# Swaps in a nanobody against a GFA family protein

The target is a GFA family protein from unclassified Caballeronia.

Target sequence: MSRQFIHEGHCACGAVRVRVFAEPNEVNLCHCMTCRRIHGAPFGVYAIFARDAVEVSGDTIGWESSATGRRHHCPTCGSPVYLAFDGVPEIEVPTGIFDEIGLYPPEYEIWRDTAEPWHDAQGRPRYVRSRPQ

Starting nanobody, numbered sequentially: QVQLQESGGGLVQAGGSLRLSCAASGNIDGIVRTGWYRQAPGKEREFVASISLLGFTNYADSVKGRFTISRDNAKNTVYLQMNSLKPEDTAVYYCAVYDPSISLRGGLMDYWGQGTQVTVSS

Predicted complex (target, then binder):
């Protein structure tokens, strides 16, 4: 029997599929300028998993968004599908790629100084910065 | 700035149970994830379990079904209930926390306790 995933998603065109085999370690909402630009949106929301809990199928193109970070996207439709850092045993998946709604509510927010002034954190803890970009 | 105090370790026979506690004090308002790790003699420290702010939990494959992580927010304490213990579970167990307000390398824990010894005899 093949390993049973618990949730899945894909890029907008379906060429890249993501399956997860565990709960995330945490879920955050990031206001940094890179997240805003890569998503074309006021923020990104990421579920952060152990590296071995995530299976990515299909080809992606990686872009070095920082000294140690690479953001991967579908080469066909451009959807961002995951982010990983050198030496970090975790992988971050934008929650918008998952098929099911409501899986991963954000638990806290980072890079609050670039948040849109109309953004409502709904009581979530907010941090000026977090890990190096 | 954060102090972590582990307790509940000891000597137990195989098949037995122990409950570890990790009490956090100091500037704890920024903590978003607490985890348990362990290190046996001659081995690298390994992940055991973690719990996030809203209660997402994860376990190493070697402890799934036997160990349970939980949190008591009123006491600022995270627990590790360890059942069906095996000699292979013998190790020093460490509590660690992640606080996004610390400008450290991402995905790694920021503060660590001193550890508590768990010894499982056969």
């Amino acid at each position: 029997m093949s390993r049973q995933f618990i949730h899945e998603g894909h890029c907008a065109c379906g060429a890249v599929r993501v399956r997860v085999f565990a709960e995330p370690n945490e879920v955050n909402l990031c206001h940094c300028m890179t997240c805003r630009r890569i998503h074309g949106a006021p923020f990104g929301v990421y579920a952060i998993f152990a590296r071995d809990a995530v299976e990515v199928s299909g080809d992606t193109i990686g872009w070095e968004s920082s000294a140690t970070g690479r953001r991967h996207h579908c080469p066909t439709c451009g959807s961002p599908v995951y982010l990983a850092f050198d030496g970090v045993p975790e992988i971050e998946v934008p929650t918008g790629i998952f098929d099911e709604i409501g899986l991963y509510p954000p638990e806290y927010e980072i890079w609050r100084d670039t948040a849109e002034p109309w953004h409502d954190a709904q009581g979530r803890p907010r941090y000026v910065r977090s890990r190096p970009q | 700035q954060v102090q972590l105090q582990e307790s509940g370790g000891g000597l137990v026979q195989a098949g037995g149970s122990l409950r570890l506690s990790c009490a956090a004090s100091g500037n704890i308002d920024g903590i978003v994830r607490t985890g348990w790790y362990r290190q046996a003699p001659g081995k690298e420290r390994e992940f055991v379990a973690s719990i996030s702010l809203l209660g997402f939990t994860n376990y190493a494959d070697s402890v799934k079904g036997r160990f349970t992580i939980s949190r008591d927010n009123a006491k600022n304490t995270v627990y590790l209930q360890m059942n069906s213990l095996k000699p292979e579970d013998t190790a020093v167990y460490y509590c660690a926390v992640y606080d996004p307000s610390i400008s450290l390398r991402g995905g790694l824990m920021d503060y660590w306790g001193q550890g508590t010894q768990v010894t499982v005899s056969s």

Nothing here comes from measurement; every structure and outcome is a prediction.

## 1. Leu54 to Arg

Problem: The starting nanobody is the first working design. What happens on swapping its CDR2 residue Leu54 to Arg?

Solution: The swap is predicted to be very harmful and is dropped. Leucine rests against target Pro105 and Glu107, with a backbone hydrogen bond to the latter, whereas the mutant cannot be placed reliably on the target. Despite the nearby negative charge, this spot seems to prefer a nonpolar side chain.

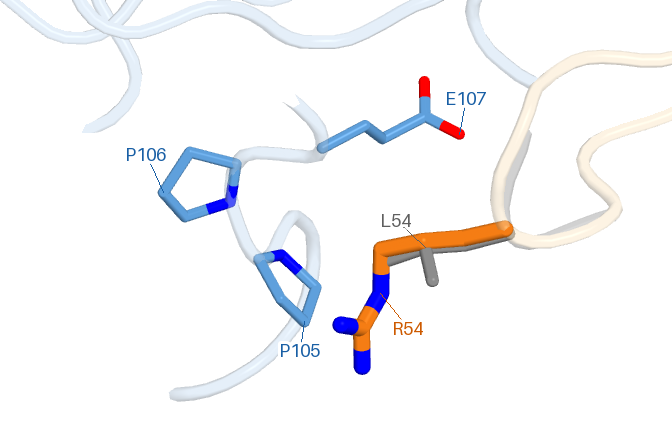
Leu54 to Arg near target Pro105, Pro106 and Glu107, with the old side chain gray, the new one orange and target residues blue. Dashes in these pictures mark polar contacts in a single prediction; a bond that most other predictions lack is treated as absent in the text.

## 2. Ser101 to Arg

Problem: In the binder's CDR3, how does Ser101 to Arg fare?

Solution: Predicted binding is stronger, and this mutant becomes the working design. Both residues lie against target Tyr127, but arginine's long chain and flat, charged tip may suit an aromatic ring better. The backbone hydrogen bond to Tyr127 also shifts from binder Gly30 to Asp29, and binder Leu53 leaves target Pro125.

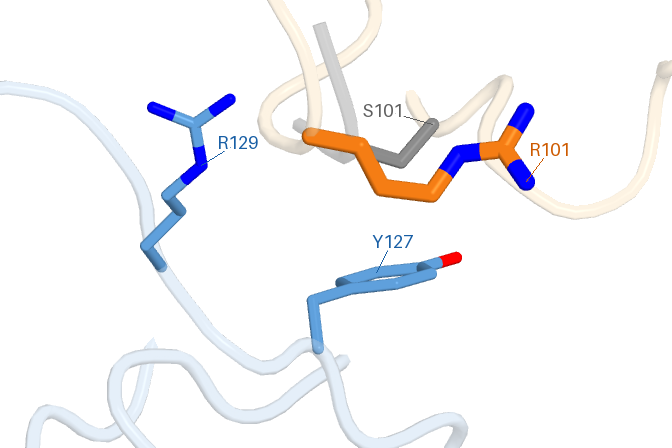
Ser101 to Arg beside target Tyr127 and Arg129.

## 3. Arg33 to Leu and Asn58 to Tyr

Problem: What follows from pairing Arg33 to Leu in CDR1 with Asn58 to Tyr in CDR2?

Solution: The pair is predicted to be strongly deleterious and is discarded. No dependable bound structure emerges. In the working design, Arg33 touches target Asn25 and forms salt bridges with Glu26 and Glu90, while Asn58 hydrogen-bonds to target Asn25 and the backbone of Glu23 and Pro24. Losing this polar network is a likely cause, though neither swap can be blamed individually.

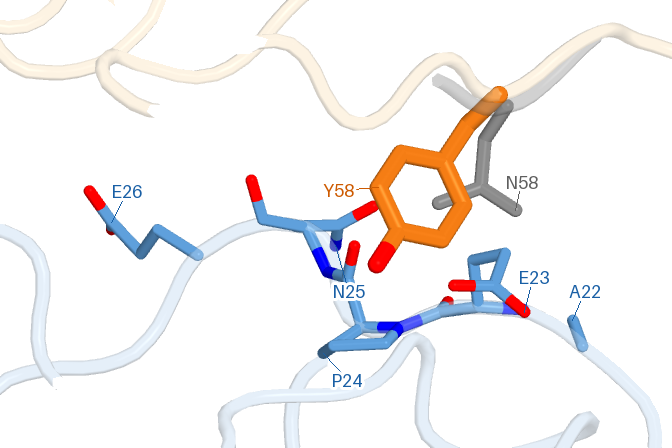
Asn58 to Tyr, laid onto the earlier design's pose, beside target Glu23, Pro24 and Asn25.

## 4. Phe56 to Tyr

Problem: Phe56 to Tyr adds a hydroxyl to a CDR2 ring. What is the effect?

Solution: Predicted binding is weaker, so Phe56 stays. Phenylalanine nestles among target Glu23, Pro24, Val27, Tyr104 and Glu107; tyrosine keeps these contacts except for Glu23. The hydroxyl may be costly in this partly nonpolar patch, where it gains no hydrogen bond to the target.

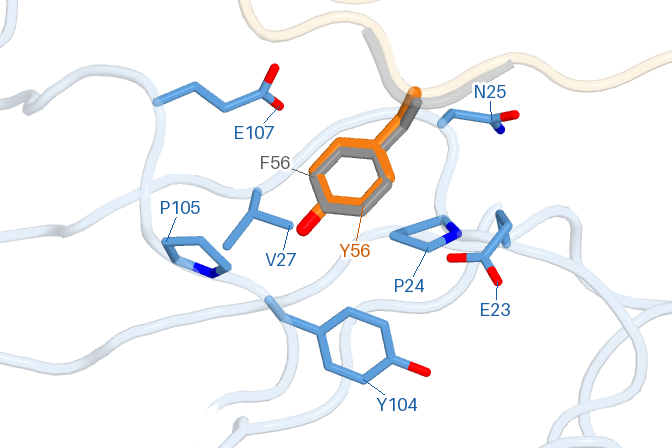
Phe56 to Tyr among target Glu23, Pro24, Val27, Tyr104 and Glu107.

## 5. Arg101 to Ala

Problem: What does shortening Arg101 to Ala in CDR3 do?

Solution: It is predicted to be harmful, and arginine is retained. Alanine still meets target Tyr127, but presumably offers the ring less surface. The backbone hydrogen bond to Tyr127 also returns from binder Asp29 to Gly30.

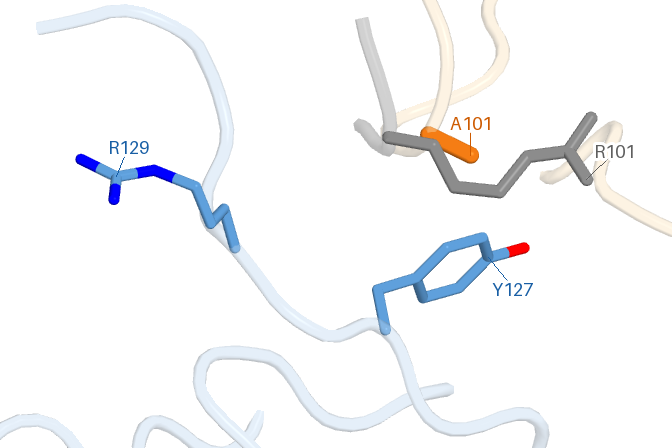
Arg101 to Ala beside target Tyr127 and Arg129.

## 6. Tyr98 to Arg

Problem: How does the binder respond to Tyr98 to Arg, early in CDR3?

Solution: The swap is predicted to be beneficial and joins the working design. Tyrosine lies against target Glu26 and hydrogen-bonds to Arg131. Arginine gives up that bond but keeps the Glu26 contact, adding a salt bridge to it and a hydrogen bond to target Tyr108. Matching the acidic residue with a positive charge plausibly contributes to the gain.

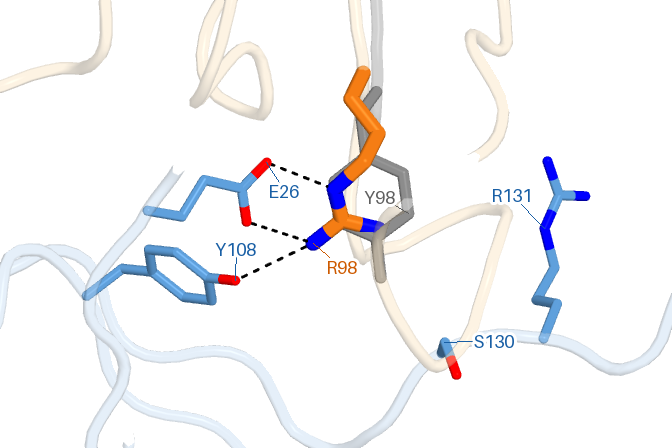
Tyr98 to Arg with target Glu26, Tyr108, Ser130 and Arg131.

## 7. Asn58 to Ile

Problem: Asn58 to Ile makes a CDR2 side chain nonpolar. What results?

Solution: Predicted binding weakens, and Asn58 is kept. Isoleucine still touches target Glu23, but its side chain cannot replace the amide's hydrogen bonds to Asn25 and the backbone of Glu23 and Pro24. Contact alone appears insufficient here.

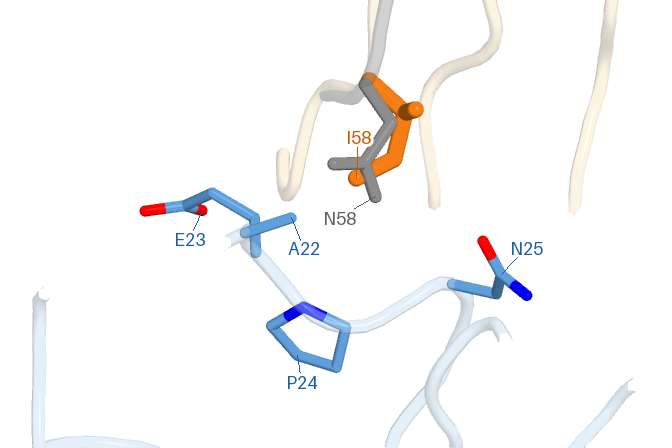
Asn58 to Ile near target Glu23, Pro24 and Asn25.

## 8. Leu108 to Val

Problem: What comes of trimming the binder's Leu108 to Val, late in CDR3?

Solution: The swap is predicted to be neutral, and the working design keeps leucine. Neither residue makes a lasting contact with the target, which probably explains the indifference.

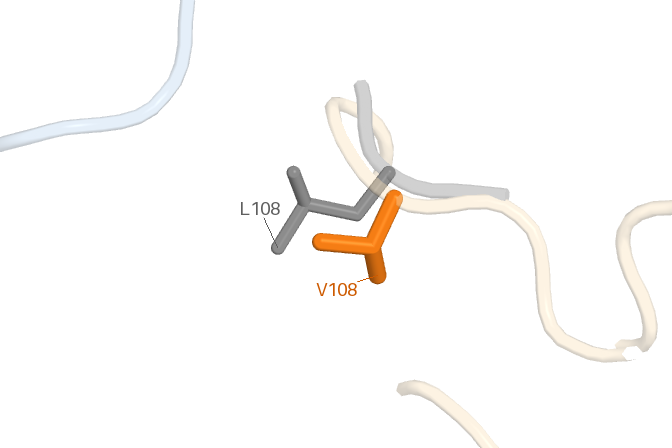
Binder Leu108 to Val, with no target residue close enough to draw.

## 9. Arg98 to Lys

Problem: Arg98 to Lys exchanges one positive CDR3 residue for another. How does the mutant compare?

Solution: The swap is predicted to be deleterious, so Arg98 remains. Lysine preserves the salt bridge to target Glu26 but loses the hydrogen bond to target Tyr108. Binder Thr57 also loses its backbone bond to target Glu23. Charge alone seems insufficient: arginine's branched tip may be better at reaching both partners.

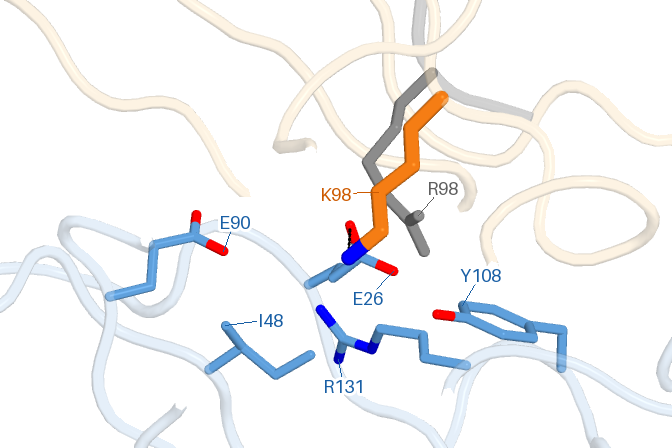
Arg98 to Lys among target Glu26, Glu90, Tyr108 and Arg131.

## 10. Arg101 to Ser and Leu104 to Tyr

Problem: What is the joint effect of Arg101 to Ser and Leu104 to Tyr in the binder's CDR3?

Solution: Together they are predicted to be harmless but bring no gain, and neither is adopted. Serine still touches target Tyr127, whose backbone hydrogen bond with the binder moves from Asp29 to Gly30. Binder position 104 goes from grazing target Trp111 to brushing Ser130, Arg131 and Pro132. Since serine fares worse than arginine in mutant 2's comparison, tyrosine may be offsetting a loss, but it is not tested alone.

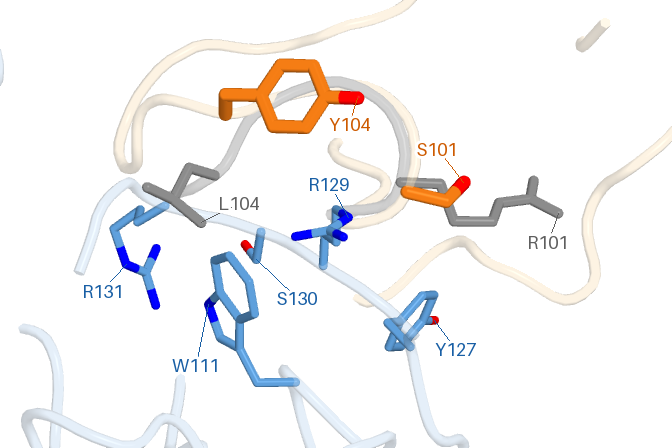
Arg101 to Ser and Leu104 to Tyr near target Trp111, Tyr127, Ser130 and Arg131.

## 11. Arg101 to Val

Problem: What happens when Arg101 to Val places a branched, nonpolar residue in CDR3?

Solution: Predicted binding is weaker, and Arg101 stays. Valine contacts target Tyr127, and binder Leu53 and Thr57 gain contacts with target Pro125 and Glu23, respectively. As with serine and alanine, however, the backbone bond to Tyr127 comes from binder Gly30 rather than Asp29. Arginine's advantage may involve both its reach and this CDR1 arrangement.

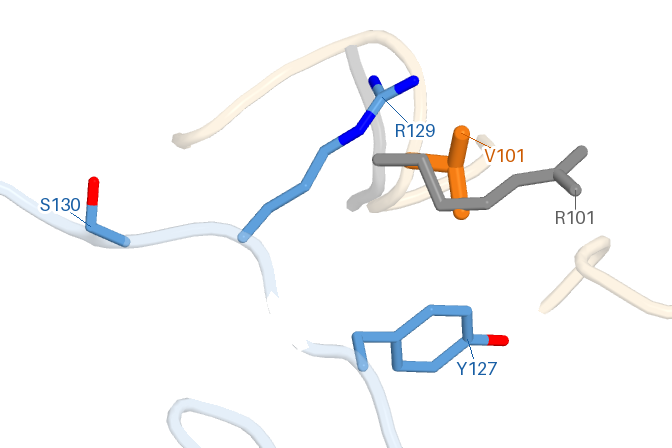
Arg101 to Val beside target Tyr127, Arg129 and Ser130.

## 12. Leu53 to Pro and Leu54 to Ile

Problem: How do the neighboring CDR2 swaps Leu53 to Pro and Leu54 to Ile fare together?

Solution: They are predicted to be very harmful, and both leucines remain. Leu53 presses against target Glu107 and hydrogen-bonds to it through the backbone; proline loses the bond and nearly all the contact. Ile54 retains leucine's interactions with target Pro105 and Glu107. Proline, which lacks a backbone NH, is the likelier cause, although the pair does not isolate it.

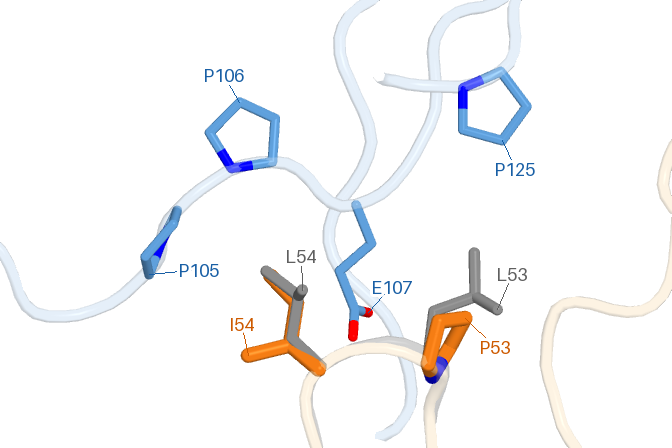
Leu53 to Pro and Leu54 to Ile near target Pro105, Glu107 and Pro125.

## 13. Ser52 to Arg

Problem: What does Ser52 to Arg do in CDR2?

Solution: Predicted binding is much weaker, so serine is kept. Its hydrogen bond to target Glu107 gives way to a salt bridge, and arginine also bonds to the target's Pro24 backbone and touches Asn25. Yet binder Phe56 loses target Glu23 and Pro24, and binder Asp29 loses its bond to target Tyr127. The bulky residue probably disturbs the surrounding fit by more than its new bonds repay.

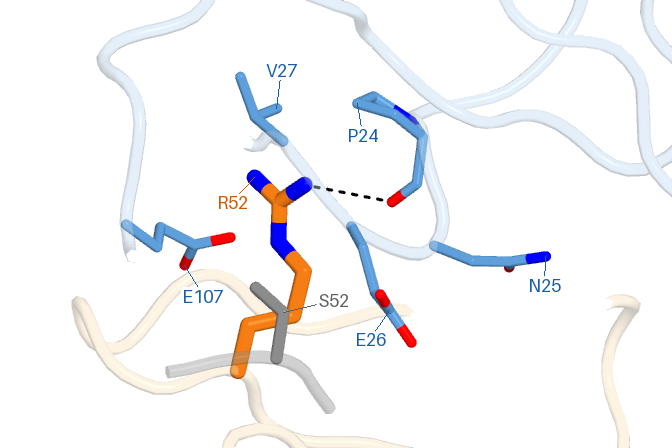
Ser52 to Arg among target Pro24, Asn25, Glu26 and Glu107.

## 14. Ser103 to Trp and Leu108 to Val

Problem: What results from combining Ser103 to Trp with Leu108 to Val in the binder's CDR3?

Solution: The pair is predicted to be helpful, and both swaps enter the working design. Serine only skims target Ser130 and Arg131, whereas tryptophan's broad ring settles against both and Pro132. Binder Val108 now meets target Pro89 and Glu90, where leucine has no stable contact, although binder Asn58 loses its bond to target Pro24. Valine's neutral result in mutant 8 points toward tryptophan, but its new contacts mean both may contribute.

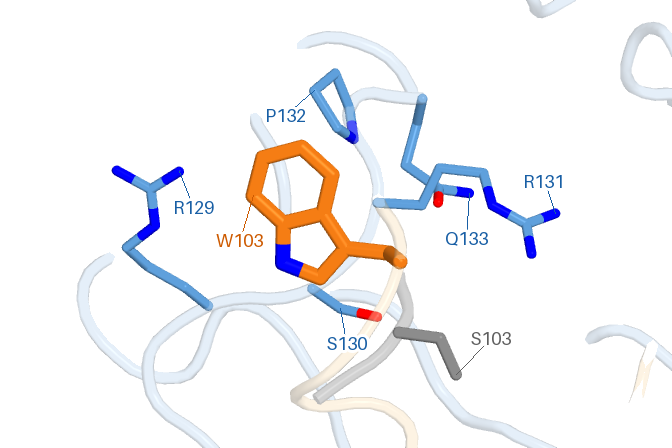
Ser103 to Trp beside target Ser130, Arg131 and Pro132.

## 15. Leu54 to Phe

Problem: How does Leu54 to Phe, a larger nonpolar residue in CDR2, affect the binder?

Solution: It is predicted to be deleterious, and leucine stays. Phenylalanine keeps the same interactions with target Pro105 and Glu107, and binder Asn58 even regains its bond to target Pro24. The contacts do not explain the loss.

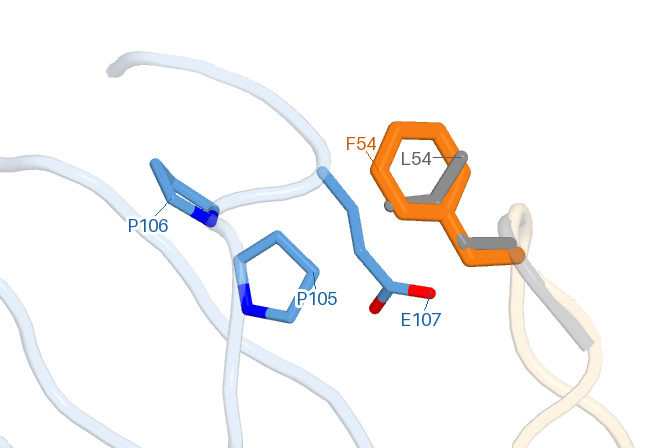
Leu54 to Phe near target Pro105, Pro106 and Glu107.

## What this target wants

The best design carries Tyr98 to Arg, Ser101 to Arg, Ser103 to Trp and Leu108 to Val. Its predicted binding is much stronger than the starting nanobody's, and its interface is modelled with confidence.

Final sequence: QVQLQESGGGLVQAGGSLRLSCAASGNIDGIVRTGWYRQAPGKEREFVASISLLGFTNYADSVKGRFTISRDNAKNTVYLQMNSLKPEDTAVYYCAVRDPRIWLRGGVMDYWGQGTQVTVSS

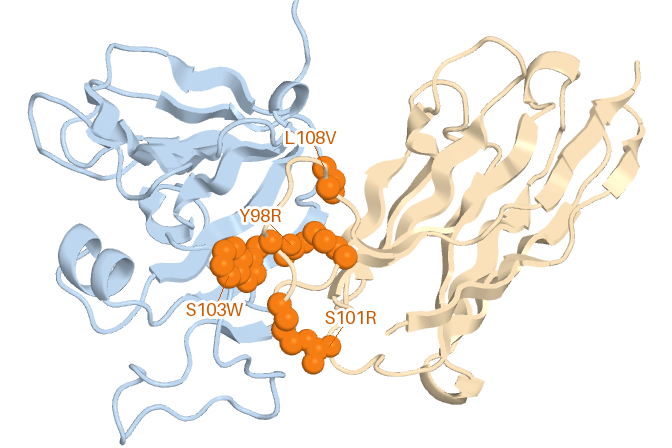
The final complex, with the target pale blue, the binder pale orange and side chains that differ from the start as orange spheres.

The predictions favor positive charge facing target Glu26 and Glu90. Binder Arg33 pairs with both, while Arg98 links Glu26 with target Tyr108 and is preferred over tyrosine or lysine.

In CDR2, they favor the original residues: small, polar Ser52 and the backbone bonds of Leu53 and Leu54 at target Glu107, an unsubstituted Phe56 ring by target Val27 and Tyr104, and the Asn58 amide at target Glu23 and Asn25.

In CDR3, they favor long Arg101 against target Tyr127, a residue that binder Val32 and Pro100 also touch. Aromatic Trp103 along target Ser130 to Pro132 and compact Val108 by target Pro89 and Glu90 are favored as a pair.

The predictions disfavor arginine at binder positions 52 and 54 despite the nearby acid, as well as phenylalanine at 54, tyrosine at 56, isoleucine at 58 and shortening 101 on its own. Removing Arg33 or placing proline at 53 also looks risky, though each is tested only alongside another swap.